Scientist: The target is a bacterial acetyltransferase-like enzyme of the isoleucine patch superfamily.

Target sequence: MKVANILRKLSWWYHAAKTLLFYRVFLKKCDGNFVIINPIIFTQQHCIIGKNVFIRNNARIEGVDHYEHTRFYPLIQIGENVSIEQNVHLTCADKIIIGSNTAIASNVTITDINHCYTDINLPPEKQPLQVNAVTIGTNCKIYNNAVILPGTILGTHNIVGANSVVSGVFPDYCVIAGAPAKIVKRHNPSTKNWEKVNQSGEFIN

Starting nanobody, numbered sequentially along the chain: QVQLVESGGGLVQAGGSLRLSCAASGFEVEDSSFAWYRQAPGKEREWVAAIAPSGSLTKYADSVKGRFTISRDNAKNTVYLQMNSLKPEDTAVYYCYVLNVESYWGQGTQVTVSA

Backbone model:
Amino acid sequence: MKVANILRKLSWWYHAAKTLLFYRVFLKKCDGNFVIINPIIFTQQHCIIGKNVFIRNNARIEGVDHYEHTRFYPLIQIGENVSIEQNVHLTCADKIIIGSNTAIASNVTITDINHCYTDINLPPEKQPLQVNAVTIGTNCKIYNNAVILPGTILGTHNIVGANSVVSGVFPDYCVIAGAPAKIVKRHNPSTKNWEKVNQSGEFIN
Amino acid sequence: QVQLVESGGGLVQAGGSLRLSCAASGFEVEDSSFAWYRQAPGKEREWVAAIAPSGSLTKYADSVKGRFTISRDNAKNTVYLQMNSLKPEDTAVYYCYVLNVESYWGQGTQVTVSA
């Protein structure tokens, strides 16, 4: 048991050193401690990373600066104390903001990119990108396998349930679940309780 | 240091219009989402409208759709709320709210709509 703990600590130091020597040096900006473990794709030049950020194995953290004949200027900005679990896929052509203290569980997908599909004379894959920035507020928890779609704005302290497909604007202190995701609970500051809400996000009492 | 300063509030008769401004500084304004919230006396603070960093994506609460318009001028670091067809129910303190890696509230501006 103690040997296994020593091996995990050595593995951590290895990944910390690798991050410092290889991944950090090409970041747009980094404010402190940062560790990333074996990313699949990591376009460091598009990323601003706060201090105490930890990104686990097999992440795809990709700014897309060119598609077909169109130039993009992606910005991926991650606040401080953010944790990102295994196999998270993040693709960005405009802006993806992840607020401080947010935790993102395994297999979450976040994208600000979609394809236009309205021209029936072209396959969707041949139509231009439609890009709408994503903002994830501070103190959020996004559970396993959730999908955060283009244009999503999550306020502070939002909880996104596992396997949810999220699109739209959600105020602070919501529990959000489903596909398509809806607010299922909100913190009521008048009662200081987390209470169920109707489809419009209003308290039922 | 981050600052959000609302202005443009005041007293107006029902059916009138006001334009609120939120001047922002101390962070990357063009990368941020903004929202307007309001709080009527004795009520909880409620969301009114939101705008994405690009400005092209906006959303409104049902109570204000068709009457209020949120907009932004990134060159001036300013977010606006145009309020038309005002009702006494719109009487509240209106707050600017920014979402980036951190979130911040403005100090609020009073809007009073008289019958």

Colleague: Every structure and binding effect described here is a computational prediction, not a measurement.

Scientist: What does p.Ser33Ala do in the binder's CDR1?

Colleague: It is expected to help, and this candidate becomes the template for further edits. Ser33 hydrogen-bonds to target Thr135 and rests against both that residue and Ile153. Alanine gives up the bond but keeps the packing, which suggests that a methyl group suits this partly nonpolar spot better than a hydroxyl does.

Changes elsewhere may contribute. Binder Ala50 meets target Val169, binder Ser54 bonds to target Asp94, and binder Leu57 reaches target Asn132, while contacts with target Leu75 and Pro189 lapse.

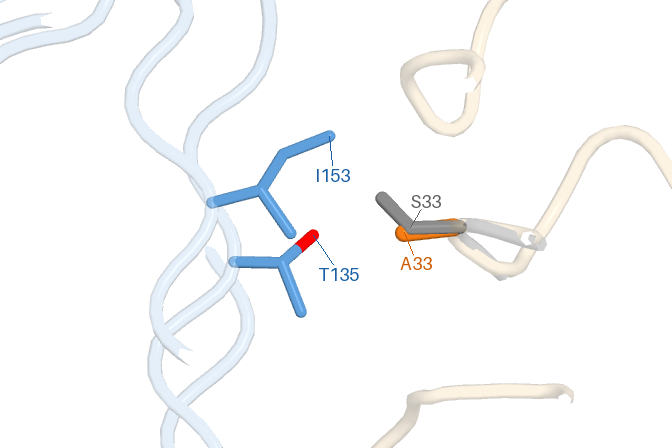
The p.Ser33Ala edit, with the old side chain in gray, the new one in orange, and target Thr135 and Ile153 in blue. In every panel, a dashed line is a polar contact in that particular model; some don't hold up in repeat predictions, and the text doesn't count them.

Scientist: How does p.Leu99Tyr fare in CDR3?

Colleague: Predicted binding is weaker. Leucine lies against target Thr135 and Gly155, whereas tyrosine trades Gly155 for Ile153. Binder Asp31 loses its salt bridge to target Lys95, and binder Ala33 and Ala50 lose packing too. The larger ring may push neighboring parts of the interface out of place.

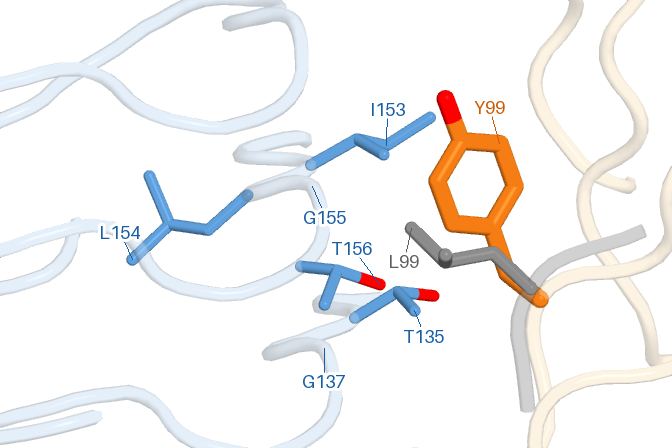
The p.Leu99Tyr edit near target Thr135, Ile153 and Gly155.

Scientist: What about p.Ser32Tyr, back in CDR1?

Colleague: It comes out far behind in the prediction. Ser32 only grazes target Ile97. Tyrosine packs against it and adds a hydrogen bond to target Gln77, but binder Asn100 loses its own contact with Ile97, and the salt bridge from binder Glu44 to target Arg186 disappears. Making room for the ring seems to cost more than its new contacts return.

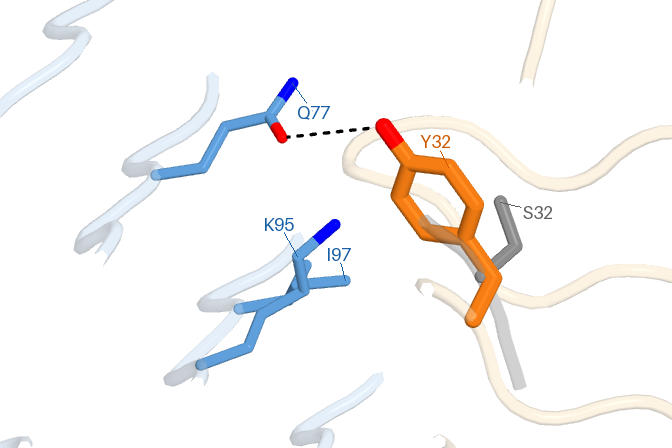
The p.Ser32Tyr edit with target Gln77, Lys95 and Ile97.

Scientist: And p.Leu57Met in CDR2?

Colleague: It is predicted to be harmless but no improvement, so the template keeps leucine. Both side chains lie against target Asn132 and Gly151, and a few packing contacts shift elsewhere. Methionine is similarly sized and nonpolar, so it plausibly does the same job.

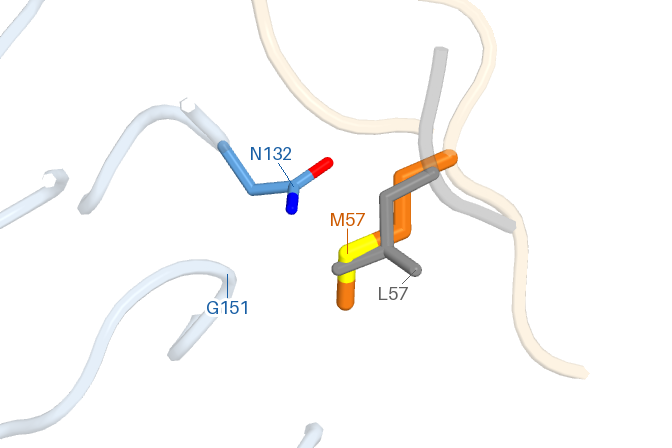
The p.Leu57Met edit beside target Asn132 and Gly151.

Scientist: What happens with p.Ser32Asn?

Colleague: It is computed to be strongly unfavorable. Like serine, asparagine makes only glancing contact with target Ile97, and binder Asn100 again loses its packing there. The contacts hardly explain so large a drop, though serine may matter to the shape of CDR1.

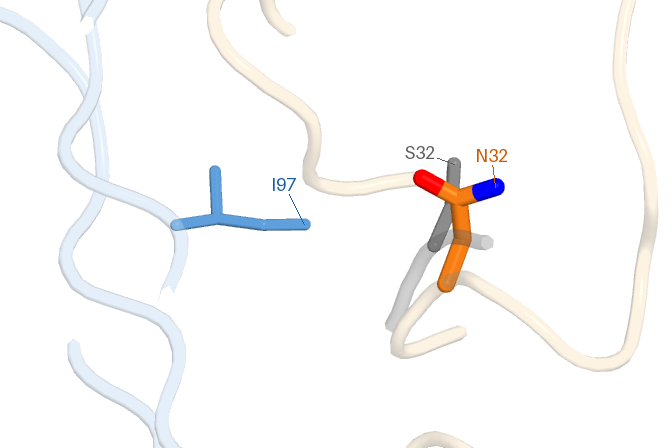
The p.Ser32Asn edit next to target Ile97.

Scientist: How about an aromatic ring in CDR2, with p.Leu57Phe?

Colleague: Predicted binding is about the same. Phenylalanine keeps the contact with target Gly151 but not Asn132, and binder Leu99 comes away from target Gly155. The extra nonpolar surface seems to find nothing more to cover.

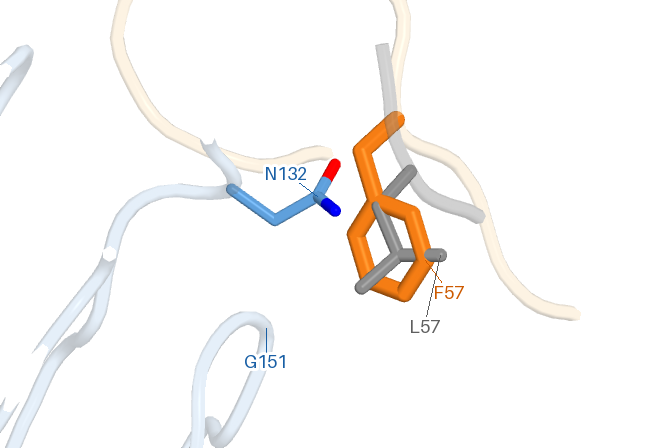
The p.Leu57Phe edit with target Asn132 and Gly151.

Scientist: Where does p.Ala33Val land?

Colleague: It comes out behind the template in the prediction. Valine touches target Thr135 and Ile153 just as alanine does. Although some packing appears elsewhere, the binder loses the Glu44 salt bridge, the Ala50 contact and the Ser54 hydrogen bond. With alanine ahead of both serine and valine, this site appears to favor a side chain that is nonpolar and also very small.

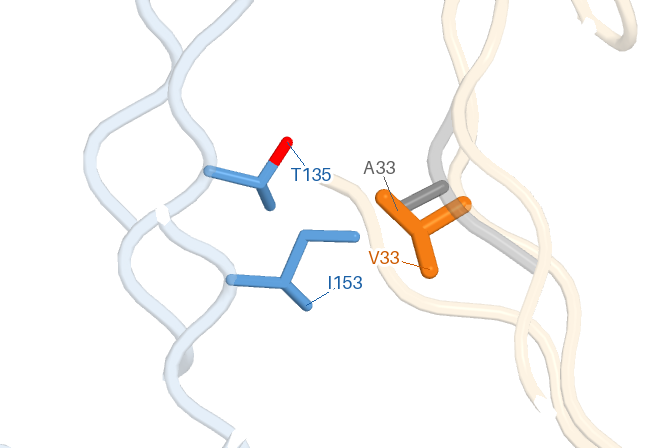
The p.Ala33Val edit against target Thr135 and Ile153.

Scientist: What does p.Ser32Ile give?

Colleague: It is expected to hurt badly. This candidate cannot be placed reliably on the target, so there are no new contacts to compare with serine's light touch on target Ile97. Aromatic, polar and aliphatic replacements all fare poorly here. Each is larger than serine, which points to limited room or a constraint on the loop's shape.

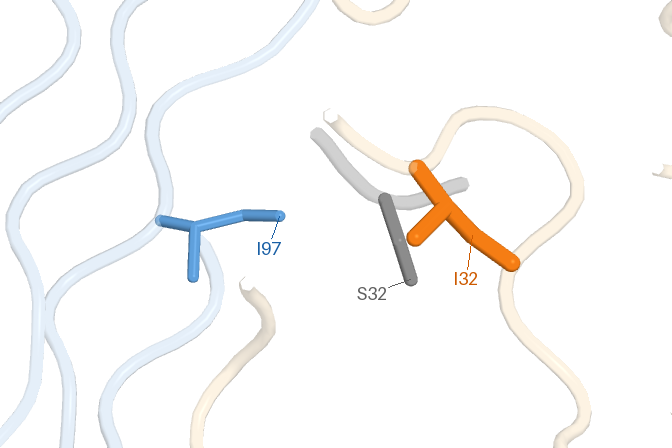
The p.Ser32Ile edit with target Ile97.

Scientist: Turning to CDR3, what about p.Ser103Tyr?

Colleague: Predicted binding is much weaker. Serine hydrogen-bonds to target Thr156, while tyrosine lies against target Thr138 and Thr156 without that bond. Its hydroxyl sits much farther from the backbone, probably too far to serve the same partner, and the ring's packing does not appear to compensate.

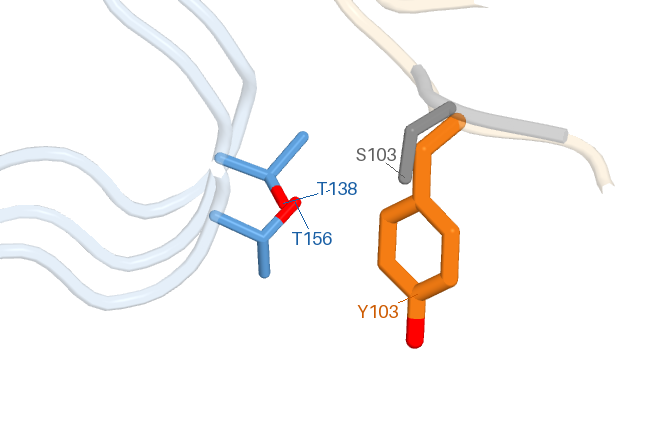
The p.Ser103Tyr edit beside target Thr138 and Thr156.

Scientist: How does p.Ala52Leu do in CDR2?

Colleague: It comes out level in the prediction, so alanine stays. Ala52 just brushes target Ala133 and Ile153, and leucine reaches out to pack against target Asn132, Gly151 and Ile153. However, binder Leu57 loses target Gly151 and binder Ala50 loses target Val169, so the gains and losses may cancel.

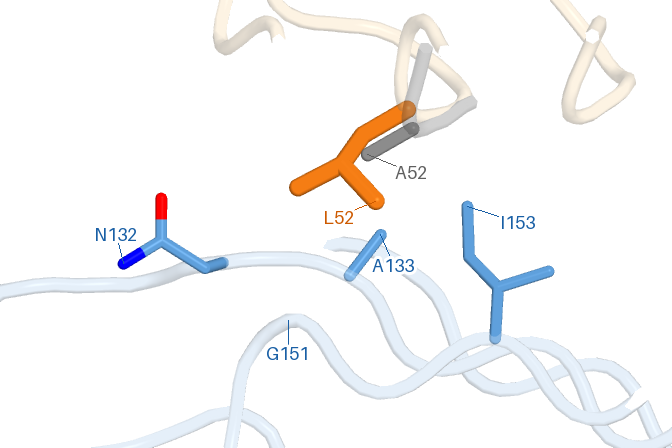
The p.Ala52Leu edit among target Asn132, Ala133, Gly151 and Ile153.

Scientist: And introducing a charge with p.Leu57Asp?

Colleague: That is computed to be neutral. Leucine's packing against target Asn132 and Gly151 gives way to a hydrogen bond with Asn132, whose amide is a reasonable partner for a carboxylate. Tolerance of a charge suggests that this position stays partly exposed to water.

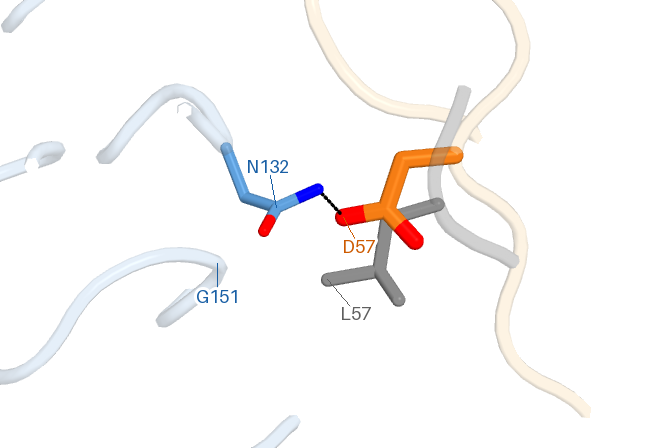
The p.Leu57Asp edit near target Asn132 and Gly151.

Scientist: What does the same side chain do in p.Ser103Asp?

Colleague: It is predicted to be very harmful. The template's serine bonds to target Thr156, but no dependable arrangement emerges for this candidate, so its contacts are unknown. Aspartate is charged and normally cannot donate a hydrogen bond from its side chain. Together with the tyrosine result, that suggests a need for a small, neutral hydroxyl.

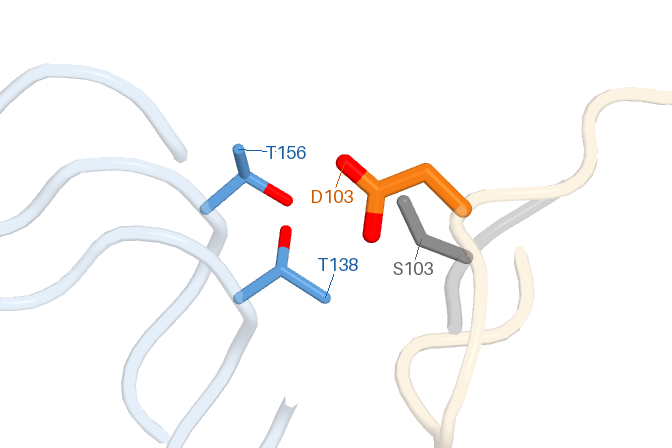
The p.Ser103Asp candidate laid onto the template's pose, with target Thr138 and Thr156.

Scientist: What is the effect of p.Asp31Leu in CDR1?

Colleague: It is expected to hurt. Aspartate forms a salt bridge with target Lys95, and leucine replaces it with packing against target Leu75 and Lys95. The binder's Glu44 salt bridge, Ser54 hydrogen bond and Ala50 contact also go. Pairing with the lysine's charge appears more useful than covering its hydrocarbon stem.

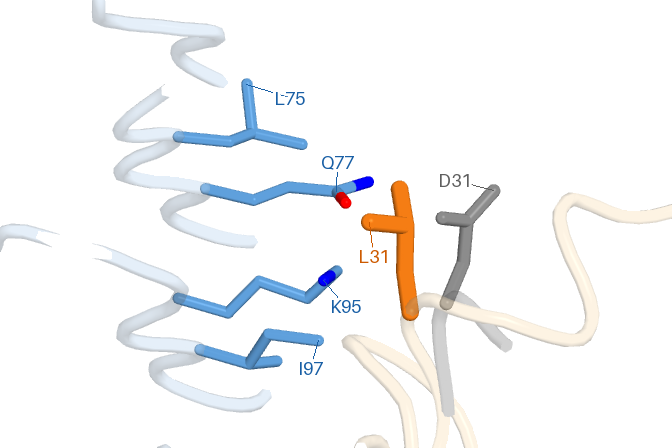
The p.Asp31Leu edit with target Leu75, Gln77, Lys95 and Ile97.

Scientist: How does p.Leu57Val compare?

Colleague: Predicted binding is essentially unchanged. The shorter valine still meets target Asn132 but no longer reaches Gly151. Leucine stays in the template, though methionine, phenylalanine, aspartate and valine all roughly match it, so little seems to depend on this side chain.

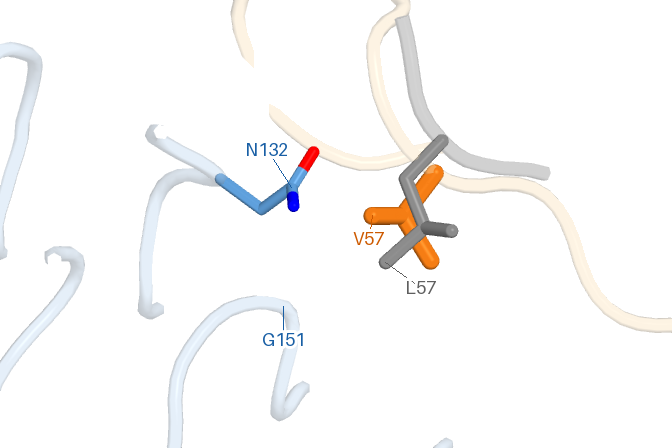
The p.Leu57Val edit next to target Asn132 and Gly151.

Scientist: What about p.Ser54Gln, in the same loop?

Colleague: It is computed to be unfavorable. Both serine and glutamine hydrogen-bond to target Asp94. Binder Tyr37 gains a bond to the backbone of target Asp172, while binder Ala50 and Asn100 lose their packing. The cause is unclear from the contacts, but holding a longer, more flexible side chain in place for the same bond may carry a cost.

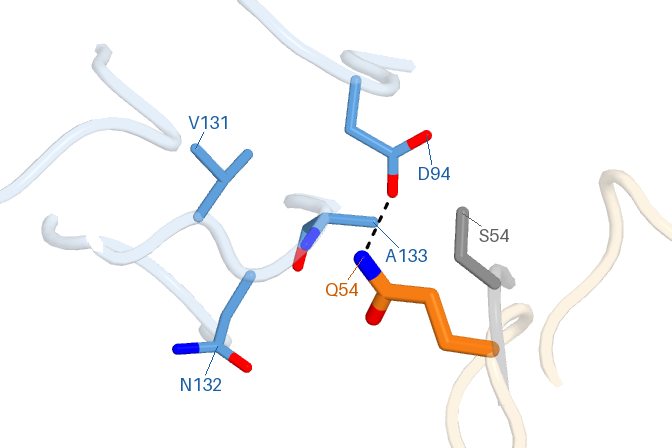
The p.Ser54Gln edit near target Asp94, Val131, Asn132 and Ala133.

Scientist: And p.Glu102Asp in CDR3?

Colleague: That candidate falls behind in the prediction. Glu102 hydrogen-bonds to target Ser100 but sits near the like charge of target Glu80. Aspartate keeps the bond and avoids that close approach, while binder Leu57 loses target Asn132 and binder Glu44 gains target Pro189. Less repulsion would ordinarily be welcome, so these contacts do not account for the result.

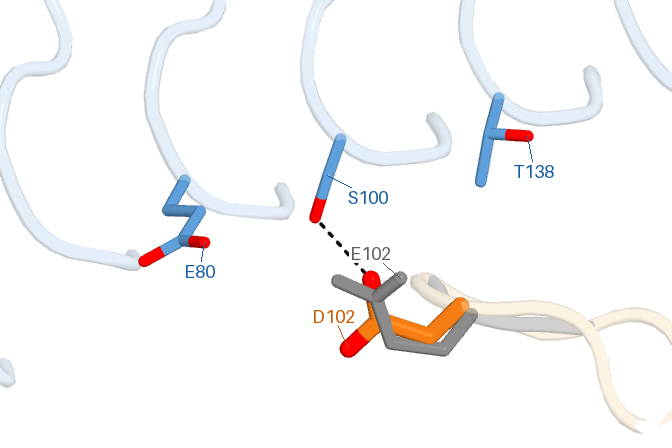
The p.Glu102Asp edit with target Glu80, Ser100 and Thr138.

Scientist: What does p.Pro53Ser do in CDR2?

Colleague: Predicted binding is stronger, and this candidate becomes the template, with Ala33 retained. Proline packs against target Lys95 and Ala133, whereas serine only skims those residues, Ile97 and Thr135. Elsewhere, a hydrogen bond involving the backbone appears between binder Glu30 and target Lys95, and binder Leu99 leaves target Gly155. Removing the rigid ring may let the loops settle better around the lysine, even with less direct packing.

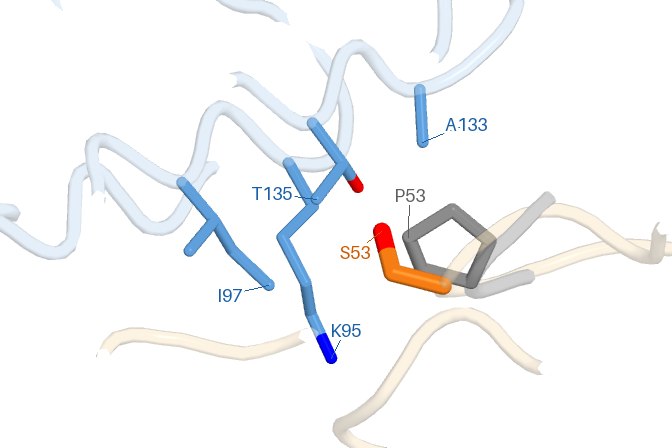
The p.Pro53Ser edit among target Lys95, Ile97, Ala133 and Thr135.

Scientist: On that template, how does p.Val101Pro fare in CDR3?

Colleague: It comes out far behind in the prediction. Val101 rests against target Gln77 and Gly79 and hydrogen-bonds to target Ser100, including backbone to backbone. The proline candidate has no trustworthy modelled position, so any explanation is an inference. Proline lacks a backbone amide hydrogen and restricts the chain's geometry, and either feature could break that pairing.

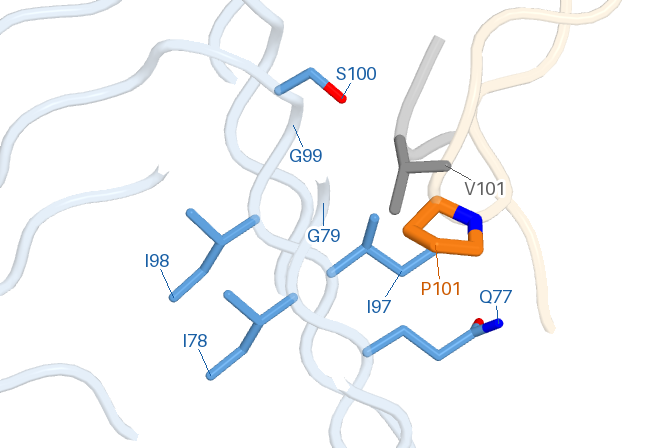
The p.Val101Pro edit with target Gln77, Gly79 and Ser100.

Scientist: Which design is best overall?

Colleague: The one carrying p.Ser33Ala + p.Pro53Ser. Its predicted binding is much stronger than the starting nanobody's, although confidence in the modelled interface is only moderate.

Final sequence: QVQLVESGGGLVQAGGSLRLSCAASGFEVEDSAFAWYRQAPGKEREWVAAIASSGSLTKYADSVKGRFTISRDNAKNTVYLQMNSLKPEDTAVYYCYVLNVESYWGQGTQVTVSA

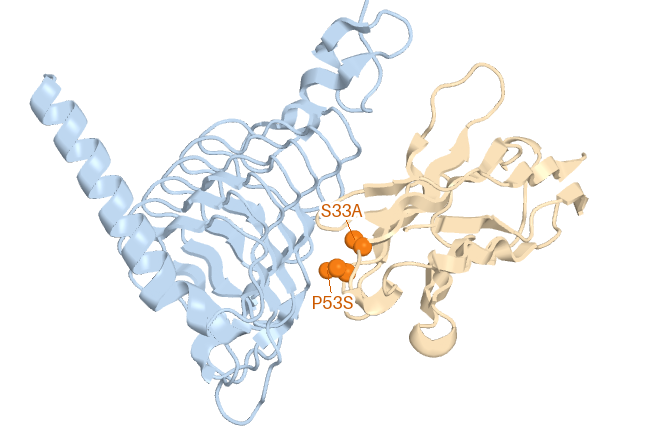
The whole final complex, with the target in pale blue, the binder in pale orange, and the side chains from p.Ser33Ala + p.Pro53Ser as orange spheres.

Scientist: So what does this target want from a binder?

Colleague: The predictions favor small side chains and well-placed polar partners. In the binder's CDR1, that means an acidic Asp31 facing target Lys95, serine at position 32, and a compact, nonpolar Ala33 against target Thr135. In CDR2, they favor serine over proline at 53 and a short Ser54 bonding to target Asp94. In CDR3, they favor Leu99 over tyrosine, Glu102 over aspartate, a Val101 backbone free to pair with target Ser100, and the Ser103 hydroxyl beside target Thr156.

The modelled interface also rests on positions that these edits leave untested. Binder Tyr97 bonds to target Thr156 and Asp172, binder Glu44 pairs with target Arg186, and binder Tyr37 meets target Pro171. Binder Trp47, Ala50 and Lys59 gather around target Val169.

Binder position 57 accepts varied chemistry and position 52 accepts leucine, with no predicted gain. The predictions argue most strongly against enlarging Ser32, replacing Ser103 with a bulky or acidic residue, and putting proline at 101.